# Side chains at the interface of a minibinder and a heptose phosphatase

A tyrosine on a loop of the target marks this site, which also includes a phenylalanine, several leucines and an arginine flanked by two acidic residues. The target is D,D-heptose 1,7-bisphosphate phosphatase from Bacillaceae, and the binder is a 93-residue minibinder. All structures and binding effects described here are computed, not measured.

Target sequence: MKNINDHELIQRNKAVFLDRDGVINEILSDKVKFVNAPEDVYLLPGTADAIASFREKGYMIFVVTNQAGVSLGYMSHTLLNTIHNHLEKELLKVNANAVIKEIMSCTHNLNANCNCRKPNAGMLITLAEKYNISLDDSYMIGDRESDIDAGIKAGTKTILITQQIMETKADEQYYTLLEASSHII

Starting binder sequence: MSFIEMLEEMAEMLKKPITPEEKKELIKKIKKFLEESKPEDRKVKTPQARIFYNLARDVEILYHLLGYYPEVKEEMREHLRAVLLQAVEVLKQ

This is the structural model for those sequences.
Amino acid sequence: MKNINDHELIQRNKAVFLDRDGVINEILSDKVKFVNAPEDVYLLPGTADAIASFREKGYMIFVVTNQAGVSLGYMSHTLLNTIHNHLEKELLKVNANAVIKEIMSCTHNLNANCNCRKPNAGMLITLAEKYNISLDDSYMIGDRESDIDAGIKAGTKTILITQQIMETKADEQYYTLLEASSHII
Amino acid sequence: MSFIEMLEEMAEMLKKPITPEEKKELIKKIKKFLEESKPEDRKVKTPQARIFYNLARDVEILYHLLGYYPEVKEEMREHLRAVLLQAVEVLKQ
């Protein structure tokens, strides 16, 4: 009688939600301080292969990113979309299976008190509803505490990417995205 | 001057539109804050320290934006002030 939930669980998708800056592309580096144009995108080593590995394991891949530069008046929505199209192309050049299902951006500044800007979970919840995602079978991966908090609020498992061993609220901690991909089942 | 005092001074400057001269002064104050707030300990051990470190990185991004664009838009002024005040609140914990 109560098998509707079992069918829903069997049919639901699982996802990896990735931060953009500091996880996929460089920021605050010798090459680039912030991404303001397509040519500012420098992929971090191993990210395309990690994305492909997550997909091989049956995960849908999303990017969830805070991009206040739009509301600050320094970047248009059109330019942001162009940057993201370029980022996706650069990933595919490195690994043809490094497919991102959707990139979602919060373009609000901090004073907007929106529900989407991380550490709030709004982007994760919206994508989960749109793509029928089981959040407790999914991961939020980032390099910042706000990424971990967004995952916790959404009910995902959480992974911190960091070069230093540290105390964290995250469920798991790895040095690189590629390393994380080898440990996700 | 403590990090709280530095951050509060910068936030006070941002209560209203700033002149080009005030912008140059603000940039110098932000640069000094960023240089002095770099972790001496390579391990960021507590959740509170991690939150502060992440806010300092947010300030660093905004510092580069300020240097890149000549105009300080109202939304930028208000956003930067809010980030600085969040950092003050973390340090007061």
């Amino acid at each position: 009688m109560k098998n509707i939930n079992d069918h829903e669980l069997i049919q639901r998708n699982k996802a990896v939600f990735l931060d953009r800056d500091g996880v996929i592309n460089e920021i605050l580096s010798d090459k680039v301080k912030f991404v303001n144009a397509p040519e500012d995108v420098y992929l971090l080593p191993g990210t395309a292969d990690a994305i492909a590995s997550f997909r091989e394991k049956g995960y849908m891949i999303f990017v969830v990113t805070n991009q206040a530069g739009v509301s600050l008046g320094y970047m248009s929505h059109t330019l942001l979309n162009t940057i993201h199209n370029h980022l996706e192309k650069e990933l595919l050049k490195v690994n043809a299976n490094a497919v991102i299902k959707e990139i979602m951006s919060c373009t609000h500044n901090l004073n907007a008190n929106c529900n989407c800007r991380k550490p709030n979970a709004g982007m994760l919840i919206t994508l989960a509803e749109k793509y029928n995602i089981s959040l407790d079978d999914s991961y939020m991966i980032g390099d910042r505490e706000s990424d971990i908090d967004a995952g916790i609020k959404a009910g995902t498992k959480t992974i911190l990417i960091t070069q230093q061993i540290m105390e964290t609220k995250a469920d798991e901690q790895y040095y690189t995205l590629l390393e994380a991909s080898s440990h996700i089942i | 001057m403590s990090f709280i005092e530095m951050l509060e001074e910068m936030a006070e400057m941002l209560k209203k539109p700033i002149t080009p001269e005030e912008k140059k002064e603000l940039i110098k104050k932000i640069k000094k804050f960023l240089e002095e707030s770099k972790p001496e300990d390579r391990k960021v051990k507590t959740p509170q320290a991690r939150i502060f470190y992440n806010l300092a990185r947010d300030v660093e991004i905004l510092y580069h934006l300020l240097g890149y664009y000549p105009e300080v838009k109202e939304e930028m002024r208000e956003h930067l002030r809010a980030v600085l005040l969040q950092a003050v609140e973390v340090l007061k914990q």

Each trial makes one or two replacements in the parent sequence, meaning the best binder so far.

## Trial 1: N54H

Problem: Binder N54, in helix 3, rests against target R144 and hydrogen-bonds to it through its own backbone. Which is predicted to bind more tightly, the N54H variant or the parent sequence?

Solution: Neither; they look equivalent. Histidine touches target R144 and E145 and bonds to the backbone of D143 and E145, but the original hydrogen bond goes. The exchange may roughly balance, and N54 stays.

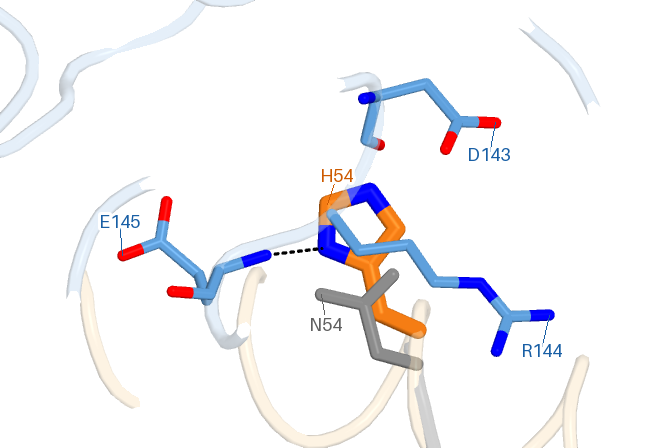
N54H beside target D143, R144 and E145, with the old side chain gray, the new one orange and target residues blue. The close-ups each come from a single predicted structure, whose polar contacts are dashed; a bond that most other predictions lack is treated as absent in the text.

## Trial 2: K16E and E78Q

Problem: Binder loop residue K16 has no lasting target contact, while the backbone of E78, in helix 4, bonds to target N111. Do K16E and E78Q affect predicted binding?

Solution: They don't appear to, and neither is kept. E16 finds no partner, and Q78 preserves a backbone bond that probably depends little on the side chain.

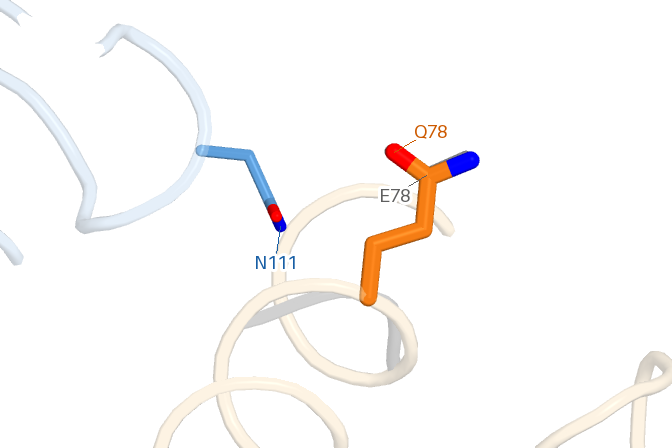
E78Q beside target N111.

## Trial 3: E75M

Problem: Binder E75, in helix 4, leans on target L72. Does the E75M variant outperform the parent sequence in modelled binding?

Solution: No, they perform alike, so E75 remains. Methionine also meets L72, and binder L65 gains contact with target Y74. Simply making this position more hydrophobic seems to offer little.

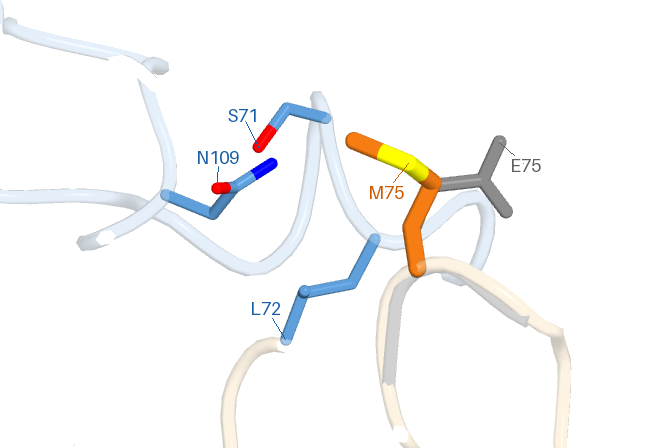
E75M with target S71, L72 and N109.

## Trial 4: N54D

Problem: N54D places an acid where the binder's asparagine meets target R144. Which is expected to bind more tightly, this variant or the parent sequence?

Solution: The N54D variant, which becomes the parent sequence. Aspartate keeps the R144 contacts and adds a hydrogen bond to the backbone of target E145. Histidine reaches that backbone too, without benefit, so the likelier advantage is a negative charge beside the arginine.

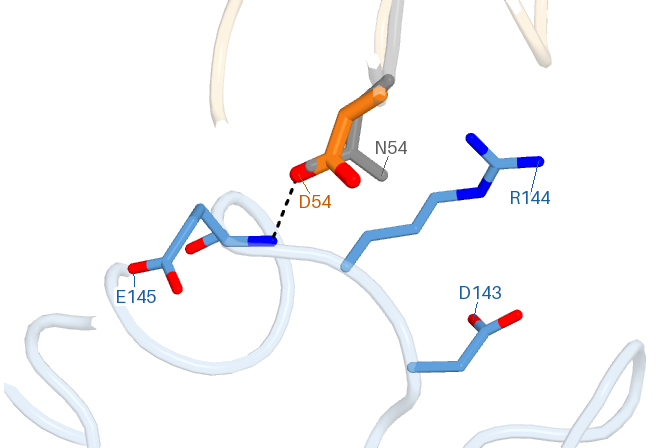
N54D with target D143, R144 and E145.

## Trial 5: Y53L

Problem: Binder Y53, in helix 3, makes no consistent contact with the target. Does Y53L change computed binding?

Solution: It doesn't appear to. Leucine is equally unengaged, suggesting that the aromatic ring contributes little here. Y53 is retained.

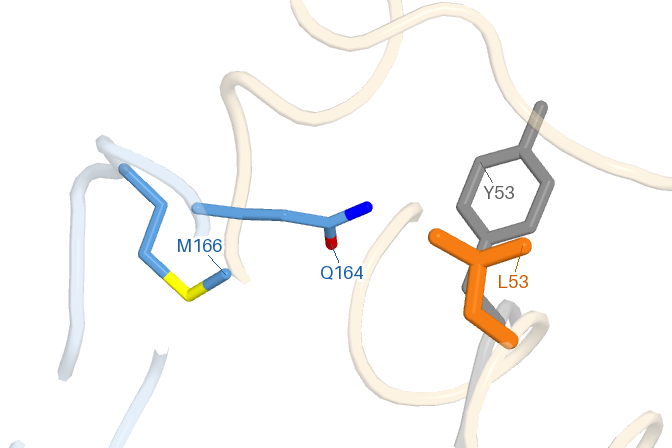
Y53L with target Q164 and M166.

## Trial 6: Y53V and M76E

Problem: Binder Y53 lacks a steady partner, whereas M76, in helix 4, lies against target Y74. Is a variant with Y53V and M76E predicted to outperform the parent sequence?

Solution: No, it underperforms and is set aside. V53 remains unengaged. E76 touches and hydrogen-bonds to Y74, but binder loop residues E71 and K73 lose their hold on that tyrosine. A charge against the ring may be unfavorable, although valine, a poor helix former, could also contribute.

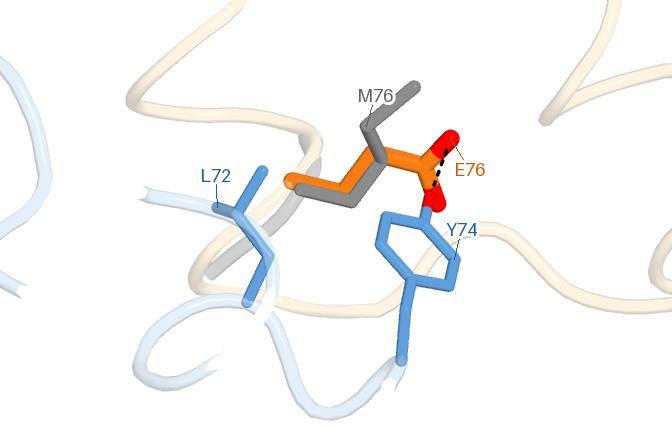
M76E beside target L72 and Y74.

## Trial 7: D58E and Y69E

Problem: Binder D58, in helix 3, forms a salt bridge with target R144. Binder loop residue Y69 lies against target Y74 and bonds to its backbone and to target N36. With D58E and Y69E, is the variant or the parent sequence the tighter predicted binder?

Solution: The parent sequence is. E58 keeps the salt bridge, but E69 has no steady contact, and the backbone bonds from binder D54 and E71 disappear. Losing the tyrosine is a plausible cause, though the replacements are not tested separately.

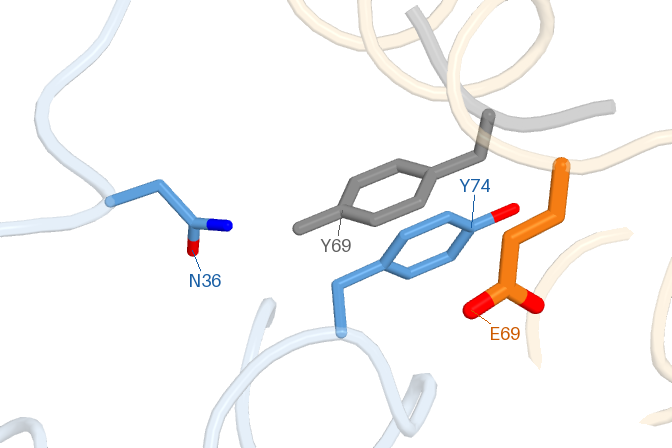
Y69E with target N36 and Y74.

## Trial 8: R57D and I61L

Problem: In helix 3, binder R57 pairs with target D143 while lying against R144, and binder I61 touches target L28. Do R57D and I61L affect modelled binding?

Solution: They seem to: binding weakens sharply, and both are dropped. D57 touches L28 but loses the salt bridge, while L61 meets L28 and target F34. Since the hydrophobic contact survives, the charge reversal near D143 is the stronger suspect.

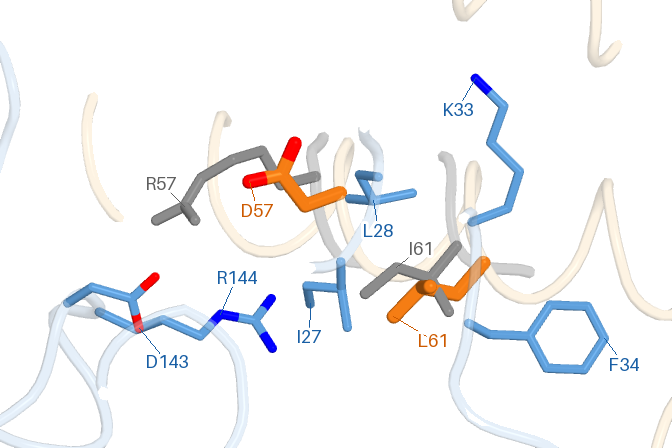
R57D and I61L with target I27, L28, K33, F34, D143 and R144.

## Trial 9: E60Y and Y69M

Problem: Binder E60, in helix 3, rests on target L28, and binder Y69 links target N36 and Y74. Does a variant with E60Y and Y69M beat the parent sequence in predicted binding?

Solution: No, it underperforms and is not kept. Y60 reaches target K33 as well as L28. M69 still touches Y74 but loses the tyrosine's hydrogen bonds. Both variants lacking Y69 fare worse, which suggests that its ring and hydroxyl matter, although each carries a second replacement.

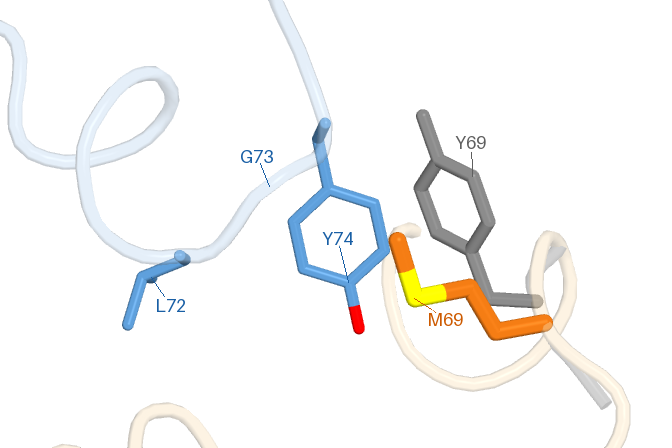
Y69M near target L72, G73 and Y74, with the old binder laid onto the new pose.

## Trial 10: Y53L and M76F

Problem: Y53L alters an unengaged binder position, and M76F alters the methionine against target Y74. Which has the stronger computed binding, this variant or the parent sequence?

Solution: Neither; they look equivalent, and the parent sequence stands. L53 has no steady partner, and F76 keeps the Y74 contact. One sizeable nonpolar side chain apparently substitutes for another at position 76.

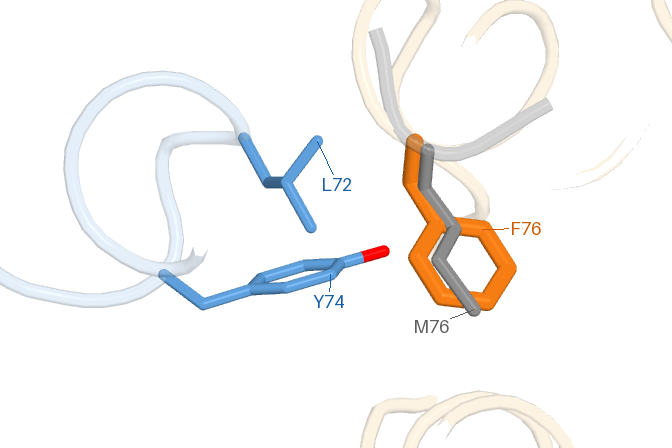
M76F beside target L72 and Y74.

## Trial 11: M76D

Problem: M76D exchanges the binder methionine resting on target Y74 for a short acid. Does it affect predicted binding?

Solution: It seems to: binding weakens greatly, so M76 stays. Aspartate touches and hydrogen-bonds to Y74, yet binder Y69 and E71 lose their bonds to that residue. Alongside the glutamate and phenylalanine variants, this suggests that the position favors nonpolar packing. A new hydrogen bond may not repay the cost of stripping water from a carboxylate.

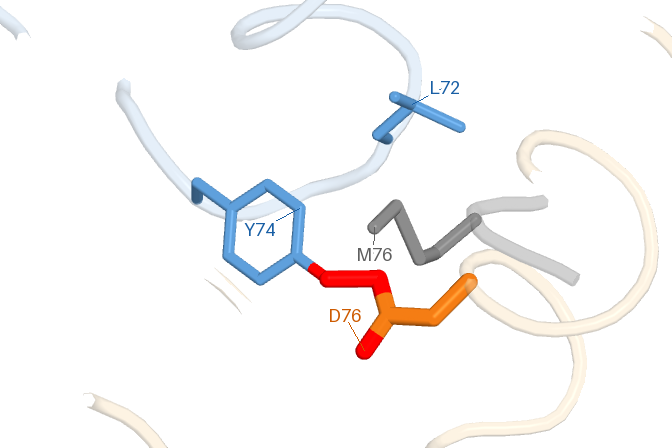
M76D beside target L72 and Y74.

## Trial 12: R50W and R57E

Problem: Binder R50, in helix 3, forms a salt bridge with target E145, touches L160 and M166, and bonds to T162 and the nearby loop backbone. Binder R57 pairs with target D143. Is a variant with R50W and R57E expected to outperform the parent sequence?

Solution: No, it underperforms by a wide margin and is discarded. W50 lies against target E145, T168 and K169, while E57 bonds to the backbone of target E145 and S146. Both salt bridges vanish, and binder D54 loses target R144. Removing two positive charges and adding an acid probably suits this acidic patch poorly.

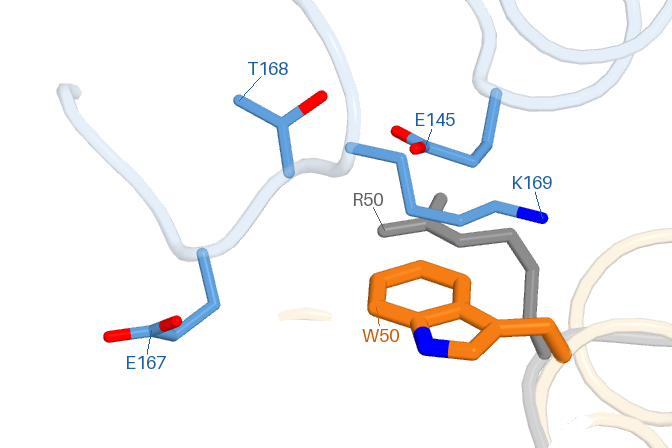
R50W near target E145, E167, T168 and K169, with the old binder laid onto the new pose.

## Trial 13: R50H and I61L

Problem: Binder R50 engages target E145 and the loop around M166, while binder I61 touches target L28. After R50H and I61L, is the variant or the parent sequence modelled to bind more tightly?

Solution: Neither, and the parent sequence continues. H50 loses the salt bridge but touches target E145, M166 and E167, and L61 meets target I27 and L28. A new salt bridge from binder D54 to target R144 may compensate. Tolerance of this pair points toward position 57 in trials 8 and 12, without clearing tryptophan at 50.

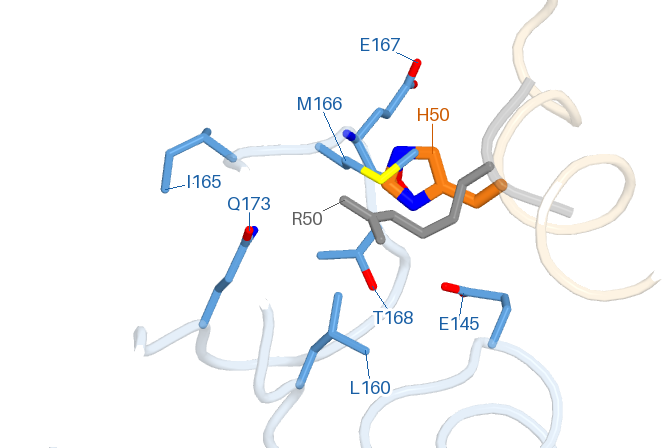
R50H among target residues including E145, L160, M166 and E167.

## Trial 14: E75W

Problem: E75W puts a large aromatic group where the binder's glutamate touches target L72. Does it alter expected binding?

Solution: It seems to: binding weakens, and the replacement is dropped. Tryptophan touches target L72 and Y74, but binder Y69 and E71 lose their hydrogen bonds to the target. Since flexible methionine is tolerated here, the rigid bulk may disturb the neighboring binder loop.

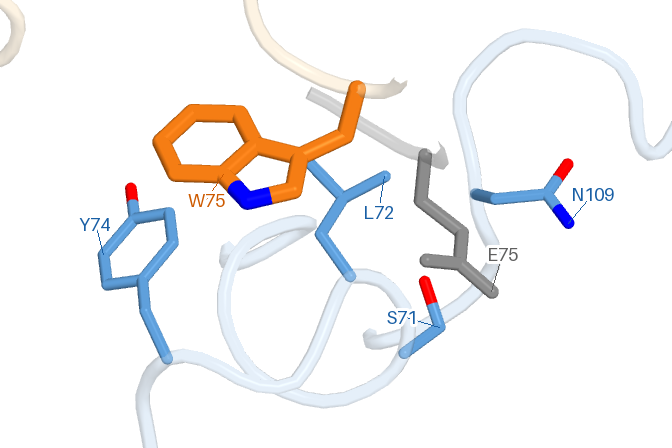
E75W with target S71, L72, Y74 and N109.

## Trial 15: D58M

Problem: Binder D58 forms a salt bridge with target R144. Does the D58M variant outperform the parent sequence in computed binding?

Solution: No, it underperforms, so D58 remains. Methionine only grazes target R117 and R144, and the backbone bond from binder D54 to R144 is lost. This single replacement suggests that the charge pair is worth preserving.

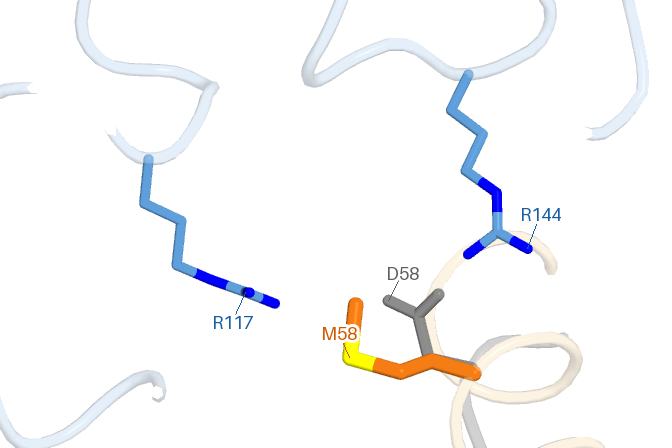
D58M with target R117 and R144.

## Trial 16: L65M and E75P

Problem: Binder L65, in helix 3, contacts target F34, and binder E75 contacts target L72. Which is predicted to bind more tightly, a variant with L65M and E75P or the parent sequence?

Solution: The variant, and both replacements enter the parent sequence. M65 spans target F34 and Y74, while P75 keeps the L72 contact. Binder V44, P47 and R50 gain contacts with target E167, though binder Y69 loses its bond to the Y74 backbone. Methionine may fit the aromatic pair better, and proline may steady the beginning of helix 4, but neither can be credited alone.

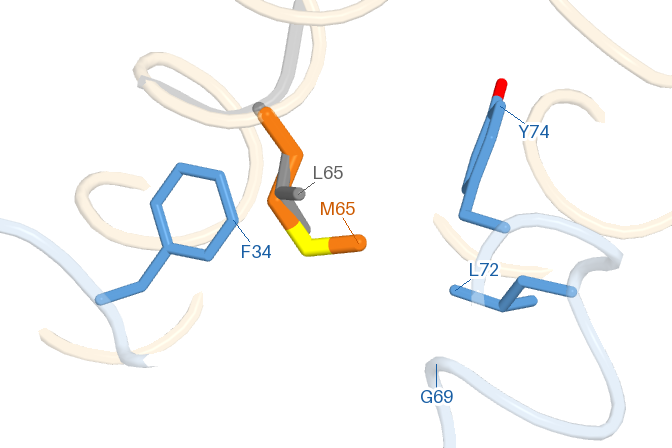
L65M with target F34, G69, L72 and Y74.

## Trial 17: R57K and A82L

Problem: Binder R57 pairs with target D143, and binder A82, in helix 4, touches target L110. Do R57K and A82L affect modelled binding?

Solution: They don't appear to, and neither is adopted. K57 touches target L28 and R144 without the salt bridge, while L82 reaches target L110 and N111. Positive charge at 57 may matter more than the exact pairing, unless the leucine offsets a loss.

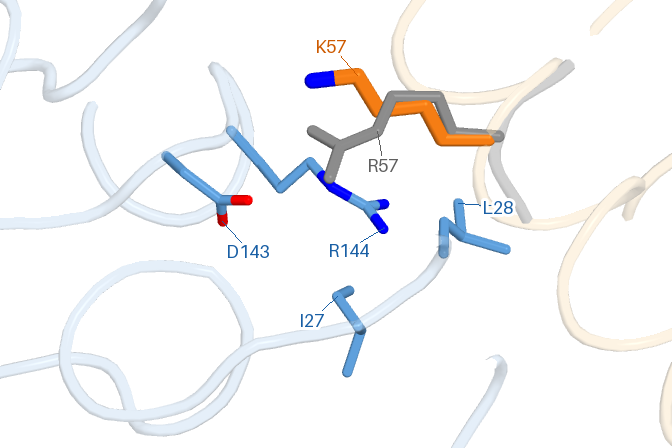
R57K with target I27, L28, D143 and R144.

## Trial 18: T46I and E71N

Problem: In the binder's loops, T46 just brushes target E167, and the backbone of E71 bonds to target Y74. Is a variant with T46I and E71N predicted to outperform the parent sequence?

Solution: No, they perform alike, leaving the parent sequence unchanged. I46 has no lasting contact, and N71 keeps the backbone bond, so neither original side chain seems essential.

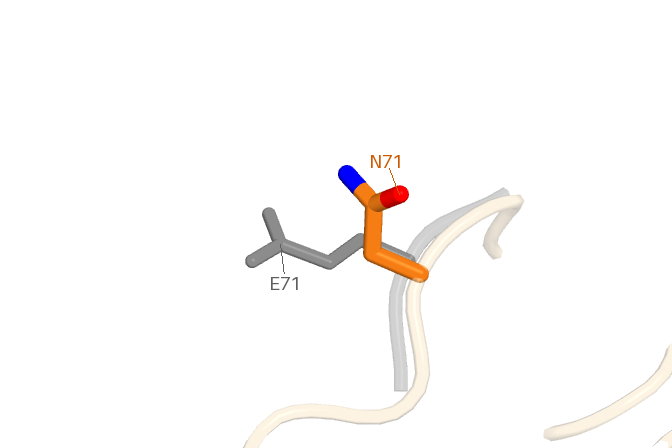
E71N, with no target residue close enough to be drawn.

## The resulting design and what the target favors

The best design overall carries N54D, L65M and E75P, and its predicted binding is far better than that of the start.

Final binder sequence: MSFIEMLEEMAEMLKKPITPEEKKELIKKIKKFLEESKPEDRKVKTPQARIFYDLARDVEILYHMLGYYPEVKEPMREHLRAVLLQAVEVLKQ

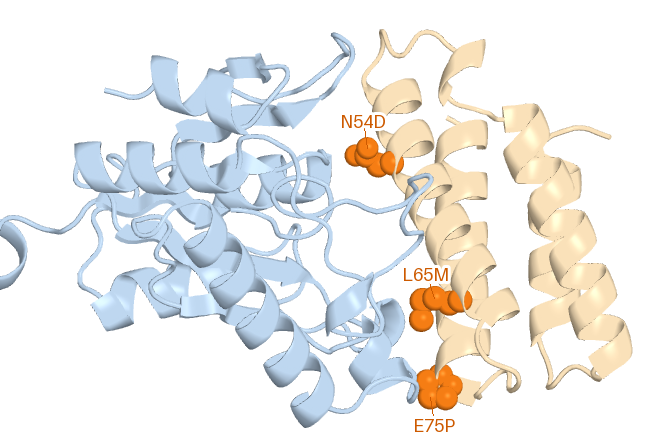
The final complex, with the target pale blue, the binder pale orange and side chains that differ from the start as orange spheres.

Along binder helix 3, the predictions favor charges that complement the target's D143, R144 and E145: aspartates at 54 and 58 near the arginine, and a positive residue at 57. Arginine at 50 ties target E145 to the loop around M166, although a variant with histidine there holds its own.

Around target L28, F34, L72 and Y74, they favor nonpolar packing supported by hydrogen bonds. On the binder, that means isoleucine or leucine at 61, tyrosine at 69, methionine or phenylalanine at 76, and methionine at 65 together with proline at 75. Binder positions 16, 46, 53, 71 and 78 appear more permissive.

The predictions argue against acids at binder positions 57 and 76, tryptophan at 75, and giving up the acid at 58 or the tyrosine at 69, though the evidence for 57 and 69 comes only from paired replacements. A new contact with target Y74 appears to be a poor trade when the binder loop from 69 to 73 loses much of its grip in return.